# Reading a nanobody interface on an OmpR family regulator

The surface this nanobody covers is made of helices, strands and short loops, with hydrophobic side chains lying among charged ones. It belongs to a DNA-binding response regulator of the OmpR family from Cytophagales, and the sequence may represent just one domain.

Target: MKIVIIEDEVDLGILMRKFLQRQIQDSSSNSIKIATTLADGLAFIEEIKPNWVLLDNNLPDGKGLDNIESIKAFESNPHIIMMSAMTNLREEAIRRGADHFLDKPISFTEIKKILEAE

Starting nanobody: QVQLQESGGGLVQAGGSLRLSCAASGSIDSNEIMGWYRQAPGKEREFVAGILSNGRTFYADSVKGRFTISRDNAKNTVYLQMNSLKPEDTAVYYCAVGEYVAGSPAYINANYYIYWGQGTQVTVSS

Folding the sequences together gives this model.
């Protein structure tokens, strides 16, 4: 399982990675990368070809919402979990191709349910 | 769990060279950075250099051009080649492993480092 987390709050990104590492079976092929910018996140998506992208909306170099379509266009066609405190963005995020939308503050239990269902 | 063992410290004249080694036992995942910190008497511990499993390197400004970090992934060992040593380089040097987050200077913050070695003394005499 390969995951890219795009989240500018470093502590939150690290907590999410640690939680996800516990949920994934021991495998040398697993990779969970954290980027604090869209530019670094997109570079990781191209590099590791993830199954999942956890995407925050408010990032230093743009909005996650505006990048959903381009992320879905990558070769791996990752599942996108959009994360935002602005709940009014849910319908637009889904329309642009996000597979899931989670309100902030993030429930790690809900992330686990999403990963297990897919 | 990771255990870190430094070696290679010692006494050297100003302008001289030393090579530090840090052997890691246990698993280092690709999301982690291995690096070196140093602490001079009466000062806070400071970042010196770091290296990722893919070979990307990071240096404190005070050591750029004089120190080179390298990694042998087969031996799980990191090296710090220290050239053109100055008396102000005198410190205890610690090997450490921490979290790497792209696009953030988190690797400078000692609080994101989980595993630490015991330290090796480097003394540079004038």
């Amino acid at each position: 399982m390969k995951i890219v987390i795009i989240e500018d709050e470093v502590d939150l990104g690290i907590l999410m990675r640690k939680f996800l590492q516990r949920q994934i079976q021991d495998s040398s092929s697993n990779s969970i990368k954290i980027a604090t910018t869209l530019a670094d996140g997109l570079a990781f998506i191209e590099e590791i070809k993830p199954n999942w992208v956890l995407l925050d909306n408010n990032l230093p170099d743009g909005k996650g919402l505006d990048n959903i379509e381009s992320i879905k266009a990558f070769e791996s066609n990752p599942h996108i979990i959009m994360m935002s405190a602005m709940t009014n963005l849910r319908e637009e995020a889904i329309r642009r191709g996000a597979d899931h939308f989670l309100d902030k503050p993030i429930s790690f239990t809900e992330i686990k349910k999403i990963l297990e269902a897919e | 769990q990771v255990q870190l063992q430094e070696s290679g410290g010692g006494l050297v004249q100003a302008g001289g060279s030393l090579r530090l080694s840090c052997a890691a036992s246990g698993s280092i995942d690709s999301n982690e950075i291995m690096g070196w910190y140093r602490q001079a008497p009466g000062k806070e511990r400071e970042f010196v250099a770091g290296i990722l499993s893919n070979g990307r390197t990071f240096y404190a400004d005070s050591v750029k051009g004089r120190f080179t970090i390298s990694r042998d992934n087969a031996k799980n060992t990191v090296y710090l080649q220290m050239n053109s040593l100055k008396p102000e380089d005198t410190a205890v040097y610690y090997c450490a492993v921490g979290e790497y987050v792209a696009g953030s200077p988190a690797y400078i913050n000692a609080n994101y480092y989980i595993y630490w070695g015991q330290g090796t003394q480097v003394t540079v005499s004038s």

Every structure and binding change here comes from computation on predicted interfaces, not from measurement. Numbering is sequential along each chain rather than by an antibody scheme. All substitutions are in the nanobody, and each mutant is built on, and compared with, the running best.

## N31Q

In CDR1, N31 rests against target R17 and I32 and hydrogen-bonds to the I32 backbone. What does lengthening it by one carbon do?

Prediction: The substitution is expected to hurt greatly. The mutant has no reliable modelled pose, perhaps because the longer amide overshoots its backbone partner.

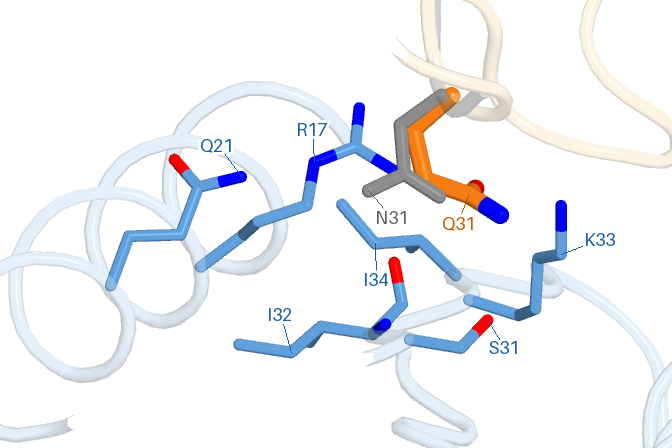
N31Q, overlaid on the earlier pose near target R17 and I32, with the old side chain gray, the new one orange and target residues blue. Throughout, dashed lines are the polar contacts of just the one model drawn; the description keeps to bonds found in a majority of the models.

## N31D

Aspartate matches the size of N31 but carries a negative charge. How does it fare beside target R17 and I32?

Prediction: The calculation strongly favors it, and N31D enters the running best. D31 keeps the I32 backbone bond, adds a hydrogen bond to target S31 and forms a salt bridge with target K33. A short acid probably adds charge pairing without disturbing the fit.

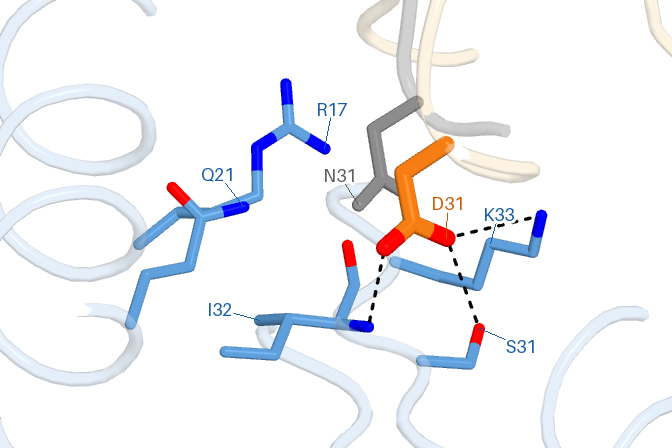
N31D with target S31, I32 and K33.

## D31T

Nanobody D31 now engages target S31, I32 and K33. Can threonine, also small and polar, do the same job?

Prediction: It is strongly disfavored by the calculation, which finds no dependable pose. Losing the charge and branching close to the backbone may both matter.

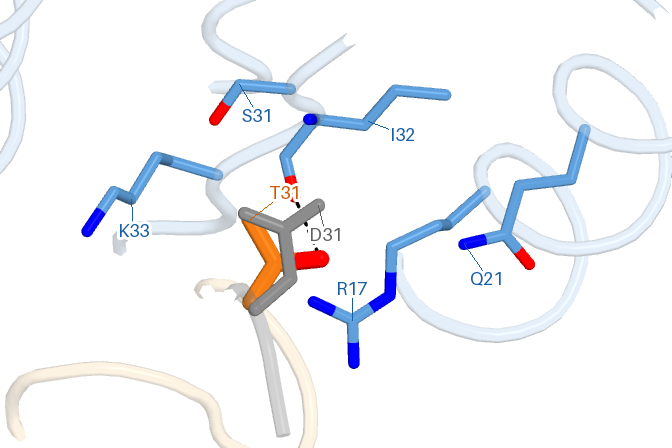
D31T with target S31, I32 and K33.

## P105R and I114D

Neither of these CDR3 residues touches the target consistently. What happens when both become charged?

Prediction: The pair is expected to help, and both substitutions are carried forward. D114 forms a salt bridge with target K18, while R105 makes no lasting contact. The bridge is a plausible cause, though neither change is tested alone.

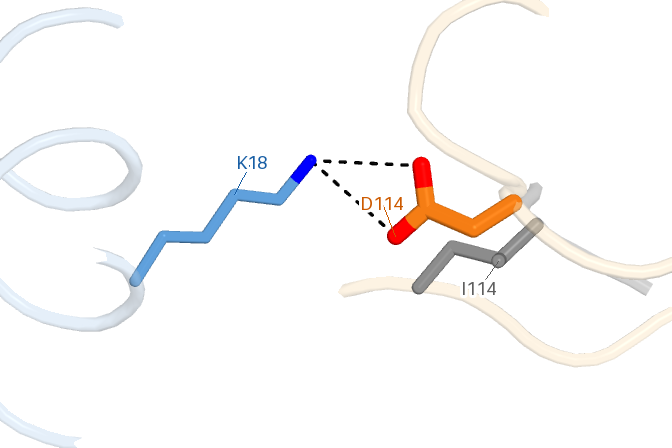
I114D with target K18.

## G103Q

The backbone of G103, in CDR3, hydrogen-bonds to target T36 and D40. What does a glutamine side chain do here?

Prediction: This mutant is heavily disfavored by the calculation. Q103 only grazes those residues, and nanobody D31 loses its hydrogen bonds to target S31 and I32. Glycine probably permits a close approach that a side chain obstructs.

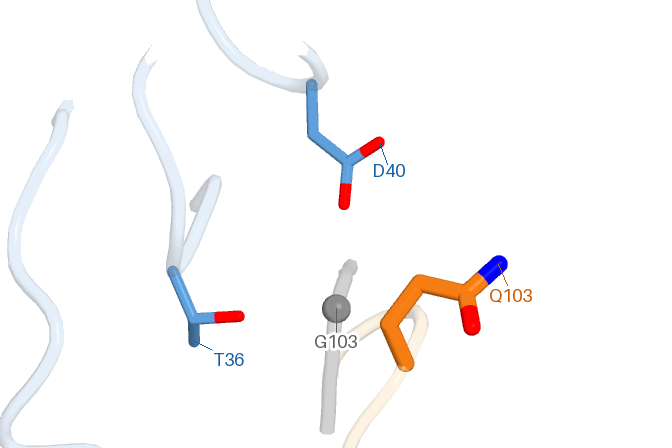
G103Q with target T36 and D40.

## Y112S

Y112, in CDR3, lies against target V10, D11 and I14 and hydrogen-bonds to D11. Is a hydroxyl without the ring enough?

Prediction: Serine is expected to hurt a great deal. It makes no steady contact, presumably being too short to reach this helix.

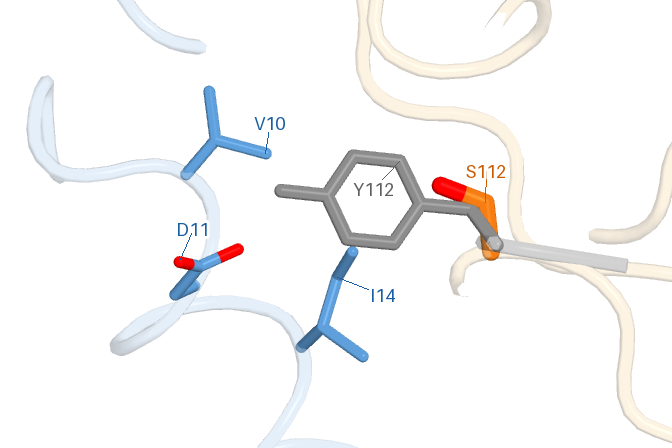
Y112S with target V10, D11 and I14.

## E32W and A106L

E32 in CDR1 has no regular target contact, and A106 in CDR3 just brushes target V10. How do larger hydrophobic residues fare?

Prediction: The calculation strongly disfavors the pair, and no trustworthy pose emerges. Added bulk at either site could be responsible.

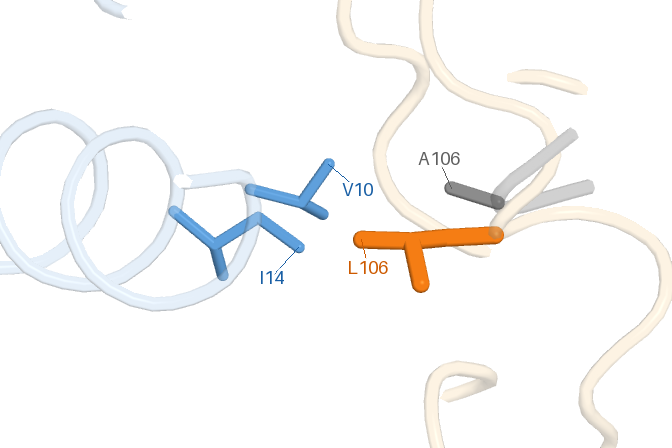
A106L, overlaid on the earlier pose, with target V10 and I14.

## E32L

Here the same non-contacting glutamate changes alone. What does leucine bring?

Prediction: E32L is favored by the calculation and joins the running best. L32 only skims target R17, so the contacts do not explain the gain.

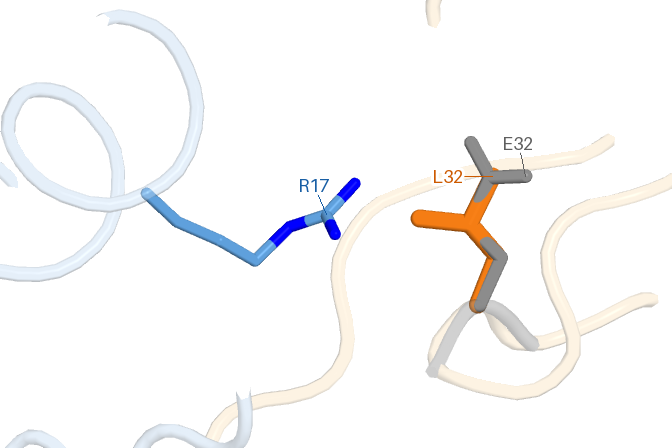
E32L with target R17.

## D31Y and E99D

D31 binds target S31, I32 and K33, while E99 in CDR3 lies against target I14 and K18 and pairs with target R17. What if the first grows and the second shrinks?

Prediction: Together they are expected to hurt badly. D99 retains the R17 salt bridge, but Y31 scarcely reaches K33, and nanobody D29 loses its links to target R17 and Q21. Disruption of CDR1 seems likely, though E99D may contribute.

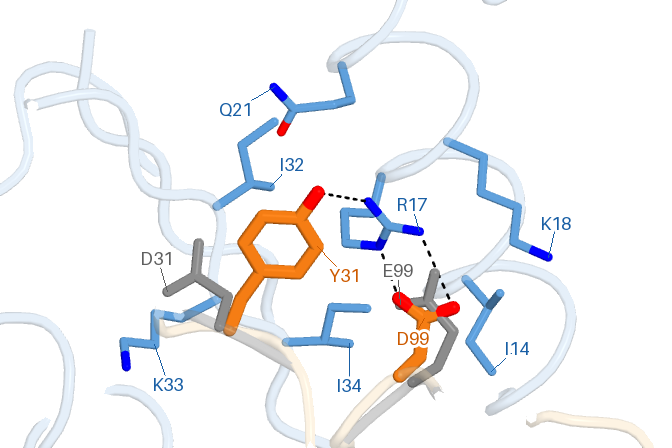
D31Y and E99D with target I14, R17, K18 and K33.

## E99R

E99 sits by target I14, R17 and K18. What follows from reversing its charge?

Prediction: The reversal is strongly disfavored by the calculation, leaving the pose uncertain. Arginine would face two positive side chains, so repulsion is the likely reason.

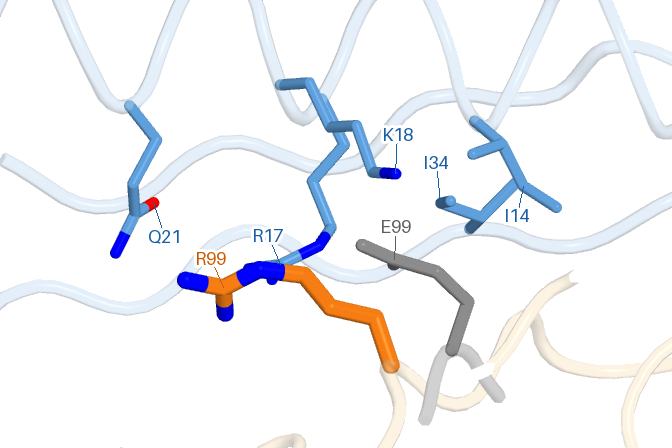
E99R, overlaid on the earlier pose, with target I14, R17 and K18.

## Y112M

Can flexible, hydrophobic methionine replace Y112 against target V10, D11 and I14?

Prediction: It is expected to hurt substantially. M112 touches only I14, suggesting that hydrophobicity cannot replace tyrosine's broad ring and hydrogen bond.

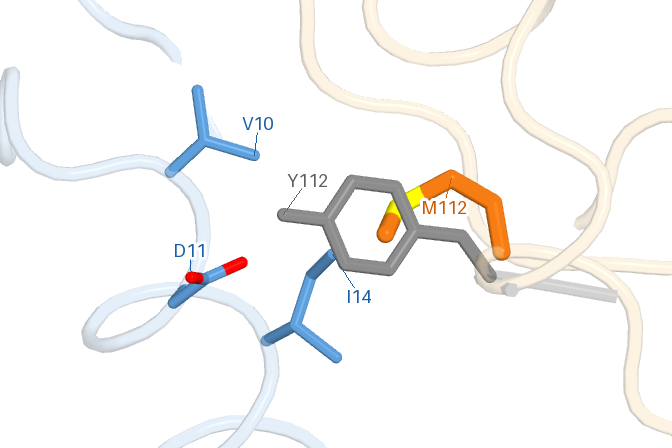
Y112M with target V10, D11 and I14.

## A102T and Y112E

A102, in CDR3, makes backbone hydrogen bonds with target I34 and T36 and nestles against target A35, D40 and F44. Y112 covers target V10, D11 and I14. How do threonine and glutamate fit?

Prediction: The calculation disfavors this mutant by a wide margin and cannot place it with confidence. Threonine may crowd a tight site, and glutamate may repel D11; their effects cannot be separated.

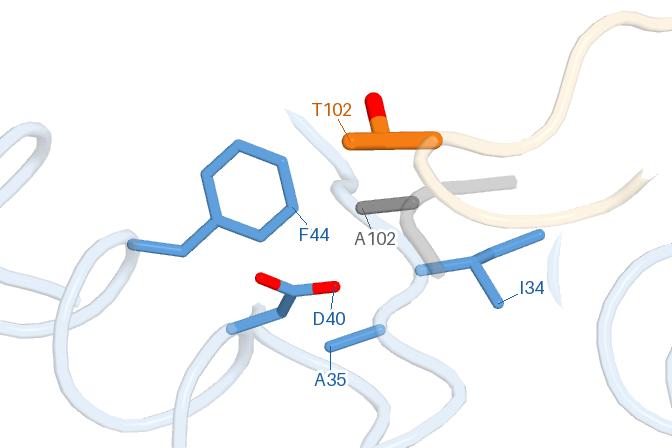
A102T with target I34, A35, D40 and F44.

## G103I

G103 holds target T36 and D40 through its backbone. How does a branched hydrophobic residue behave there?

Prediction: Isoleucine is expected to hurt severely. No convincing pose is found, which fits a site with little spare room.

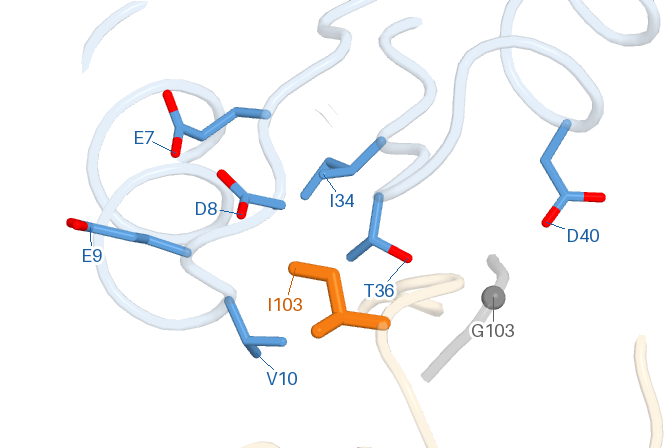
G103I, overlaid on the earlier pose, with target V10, I34, T36 and D40.

## G103R

Of the two target partners of G103, T36 and D40, the latter is acidic. Does arginine suit it?

Prediction: G103R is strongly disfavored by the calculation. R103 does form a salt bridge with D40, but the backbone bonds disappear and nanobody D29 lets go of target R17 and Q21. One charge pair apparently cannot repay the lost close fit.

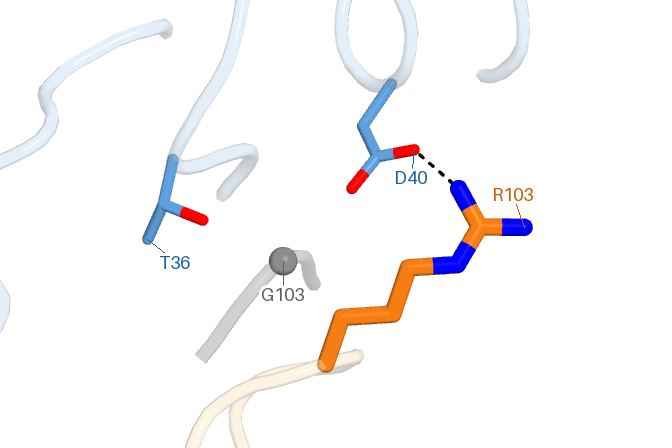
G103R with target T36 and D40.

## A106Y and D114W

A106 lightly touches target V10, and D114 pairs with target K18. What do two aromatic residues offer?

Prediction: They are expected to hurt considerably. Y106 settles against V10, but nanobody Y112 loses that contact, and W114 makes only glancing contact with target I14 and K18. Competition for V10 or the missing salt bridge could explain it.

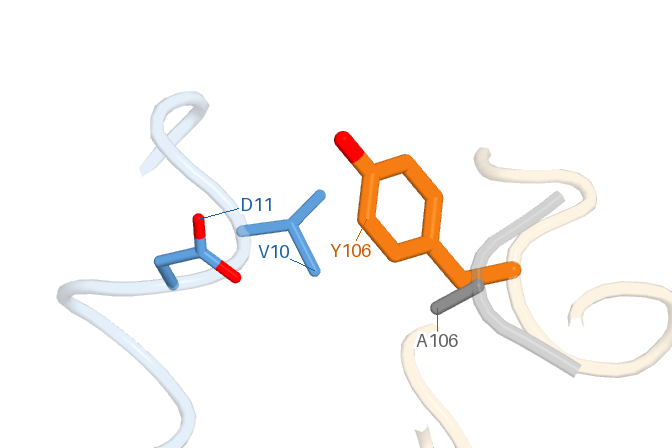
A106Y with target V10 and D11.

## D31N and S104D

D31 engages target S31, I32 and K33, while S104 in CDR3 grazes target V10 and T36. What if the negative charge moves from 31 to 104?

Prediction: The calculation strongly disfavors the move. N31 hydrogen-bonds to S31 and K33 but lacks the salt bridge, and D104 lies against hydrophobic V10. The earlier N31D result suggests that the reversion accounts for at least part of the loss.

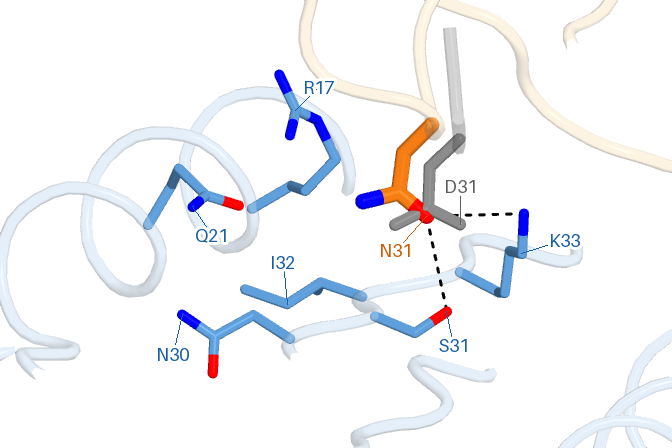
D31N with target S31, I32 and K33.

## Y112S with L32 present

Y112 still covers target V10, D11 and I14. How does serine fare now that the running best includes E32L?

Prediction: It is again expected to hurt, though by a smaller margin. S112 has no lasting contact, again probably for lack of reach, and nanobody D29 loses its bond to target Q21.

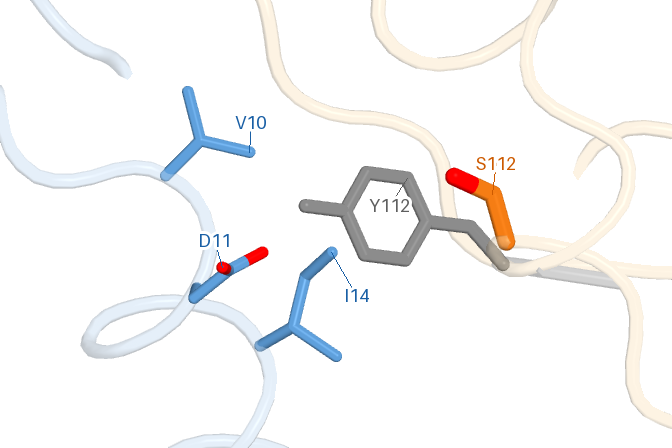
Y112S with target V10, D11 and I14.

## Y112W and D114N

Y112 spans target V10, D11 and I14, and D114 pairs with target K18. What do a larger ring and a neutral amide achieve?

Prediction: This mutant is disfavored by the calculation. W112 touches D11 and I14 but loses V10 and the hydrogen bond, while N114 trades the salt bridge for a hydrogen bond. Either change could be the cause.

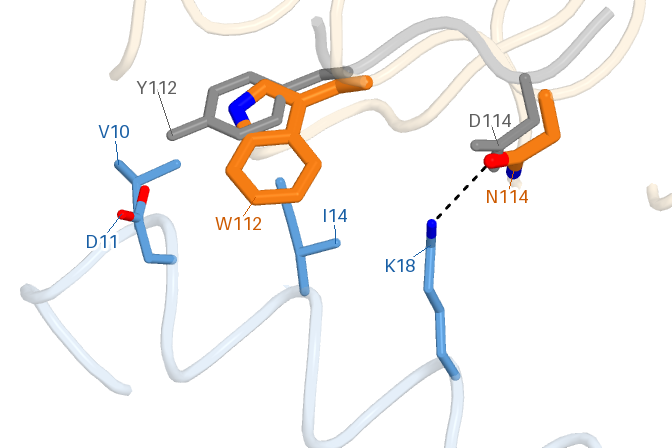
Y112W and D114N with target V10, D11, I14 and K18.

## The overall best design

The best design carries N31D, E32L, P105R and I114D. It has a confidently modelled interface and is predicted to bind far better than the start.

Final nanobody: QVQLQESGGGLVQAGGSLRLSCAASGSIDSDLIMGWYRQAPGKEREFVAGILSNGRTFYADSVKGRFTISRDNAKNTVYLQMNSLKPEDTAVYYCAVGEYVAGSRAYINANYYDYWGQGTQVTVSS

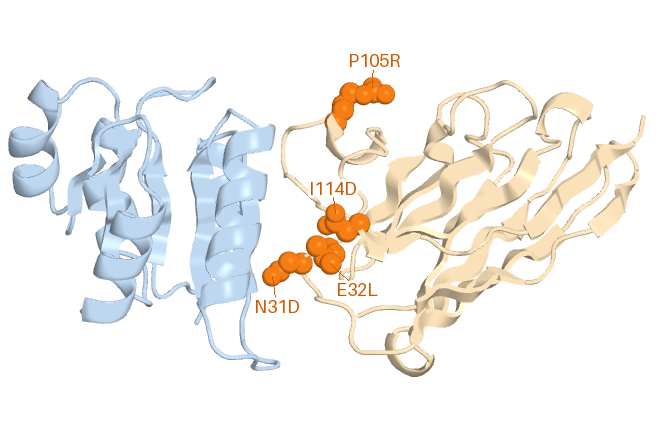
The final complex, with the target pale blue, the nanobody pale orange and side chains that differ from the start as orange spheres.

## What this target wants

The predictions favor acids facing the target's positive residues: nanobody D31 at K33, D29 and E99 at R17, and D114 at K18. Position 31 does best with a side chain that is both short and negative. Leucine is preferred to glutamate at 32, for unclear reasons.

In the models, nanobody V101, which is never varied, and Y112 cover target V10 and I14, with tyrosine also bonding to target D11. Small nanobody residues A102 and G103 bring the CDR3 backbone against target I34, T36 and D40.

The calculation argues against replacing G103 or Y112 and against a positive charge at 99. Bulk at 102 or 106 and loss of the acid at 114 also look unfavorable, though these appear only in paired substitutions.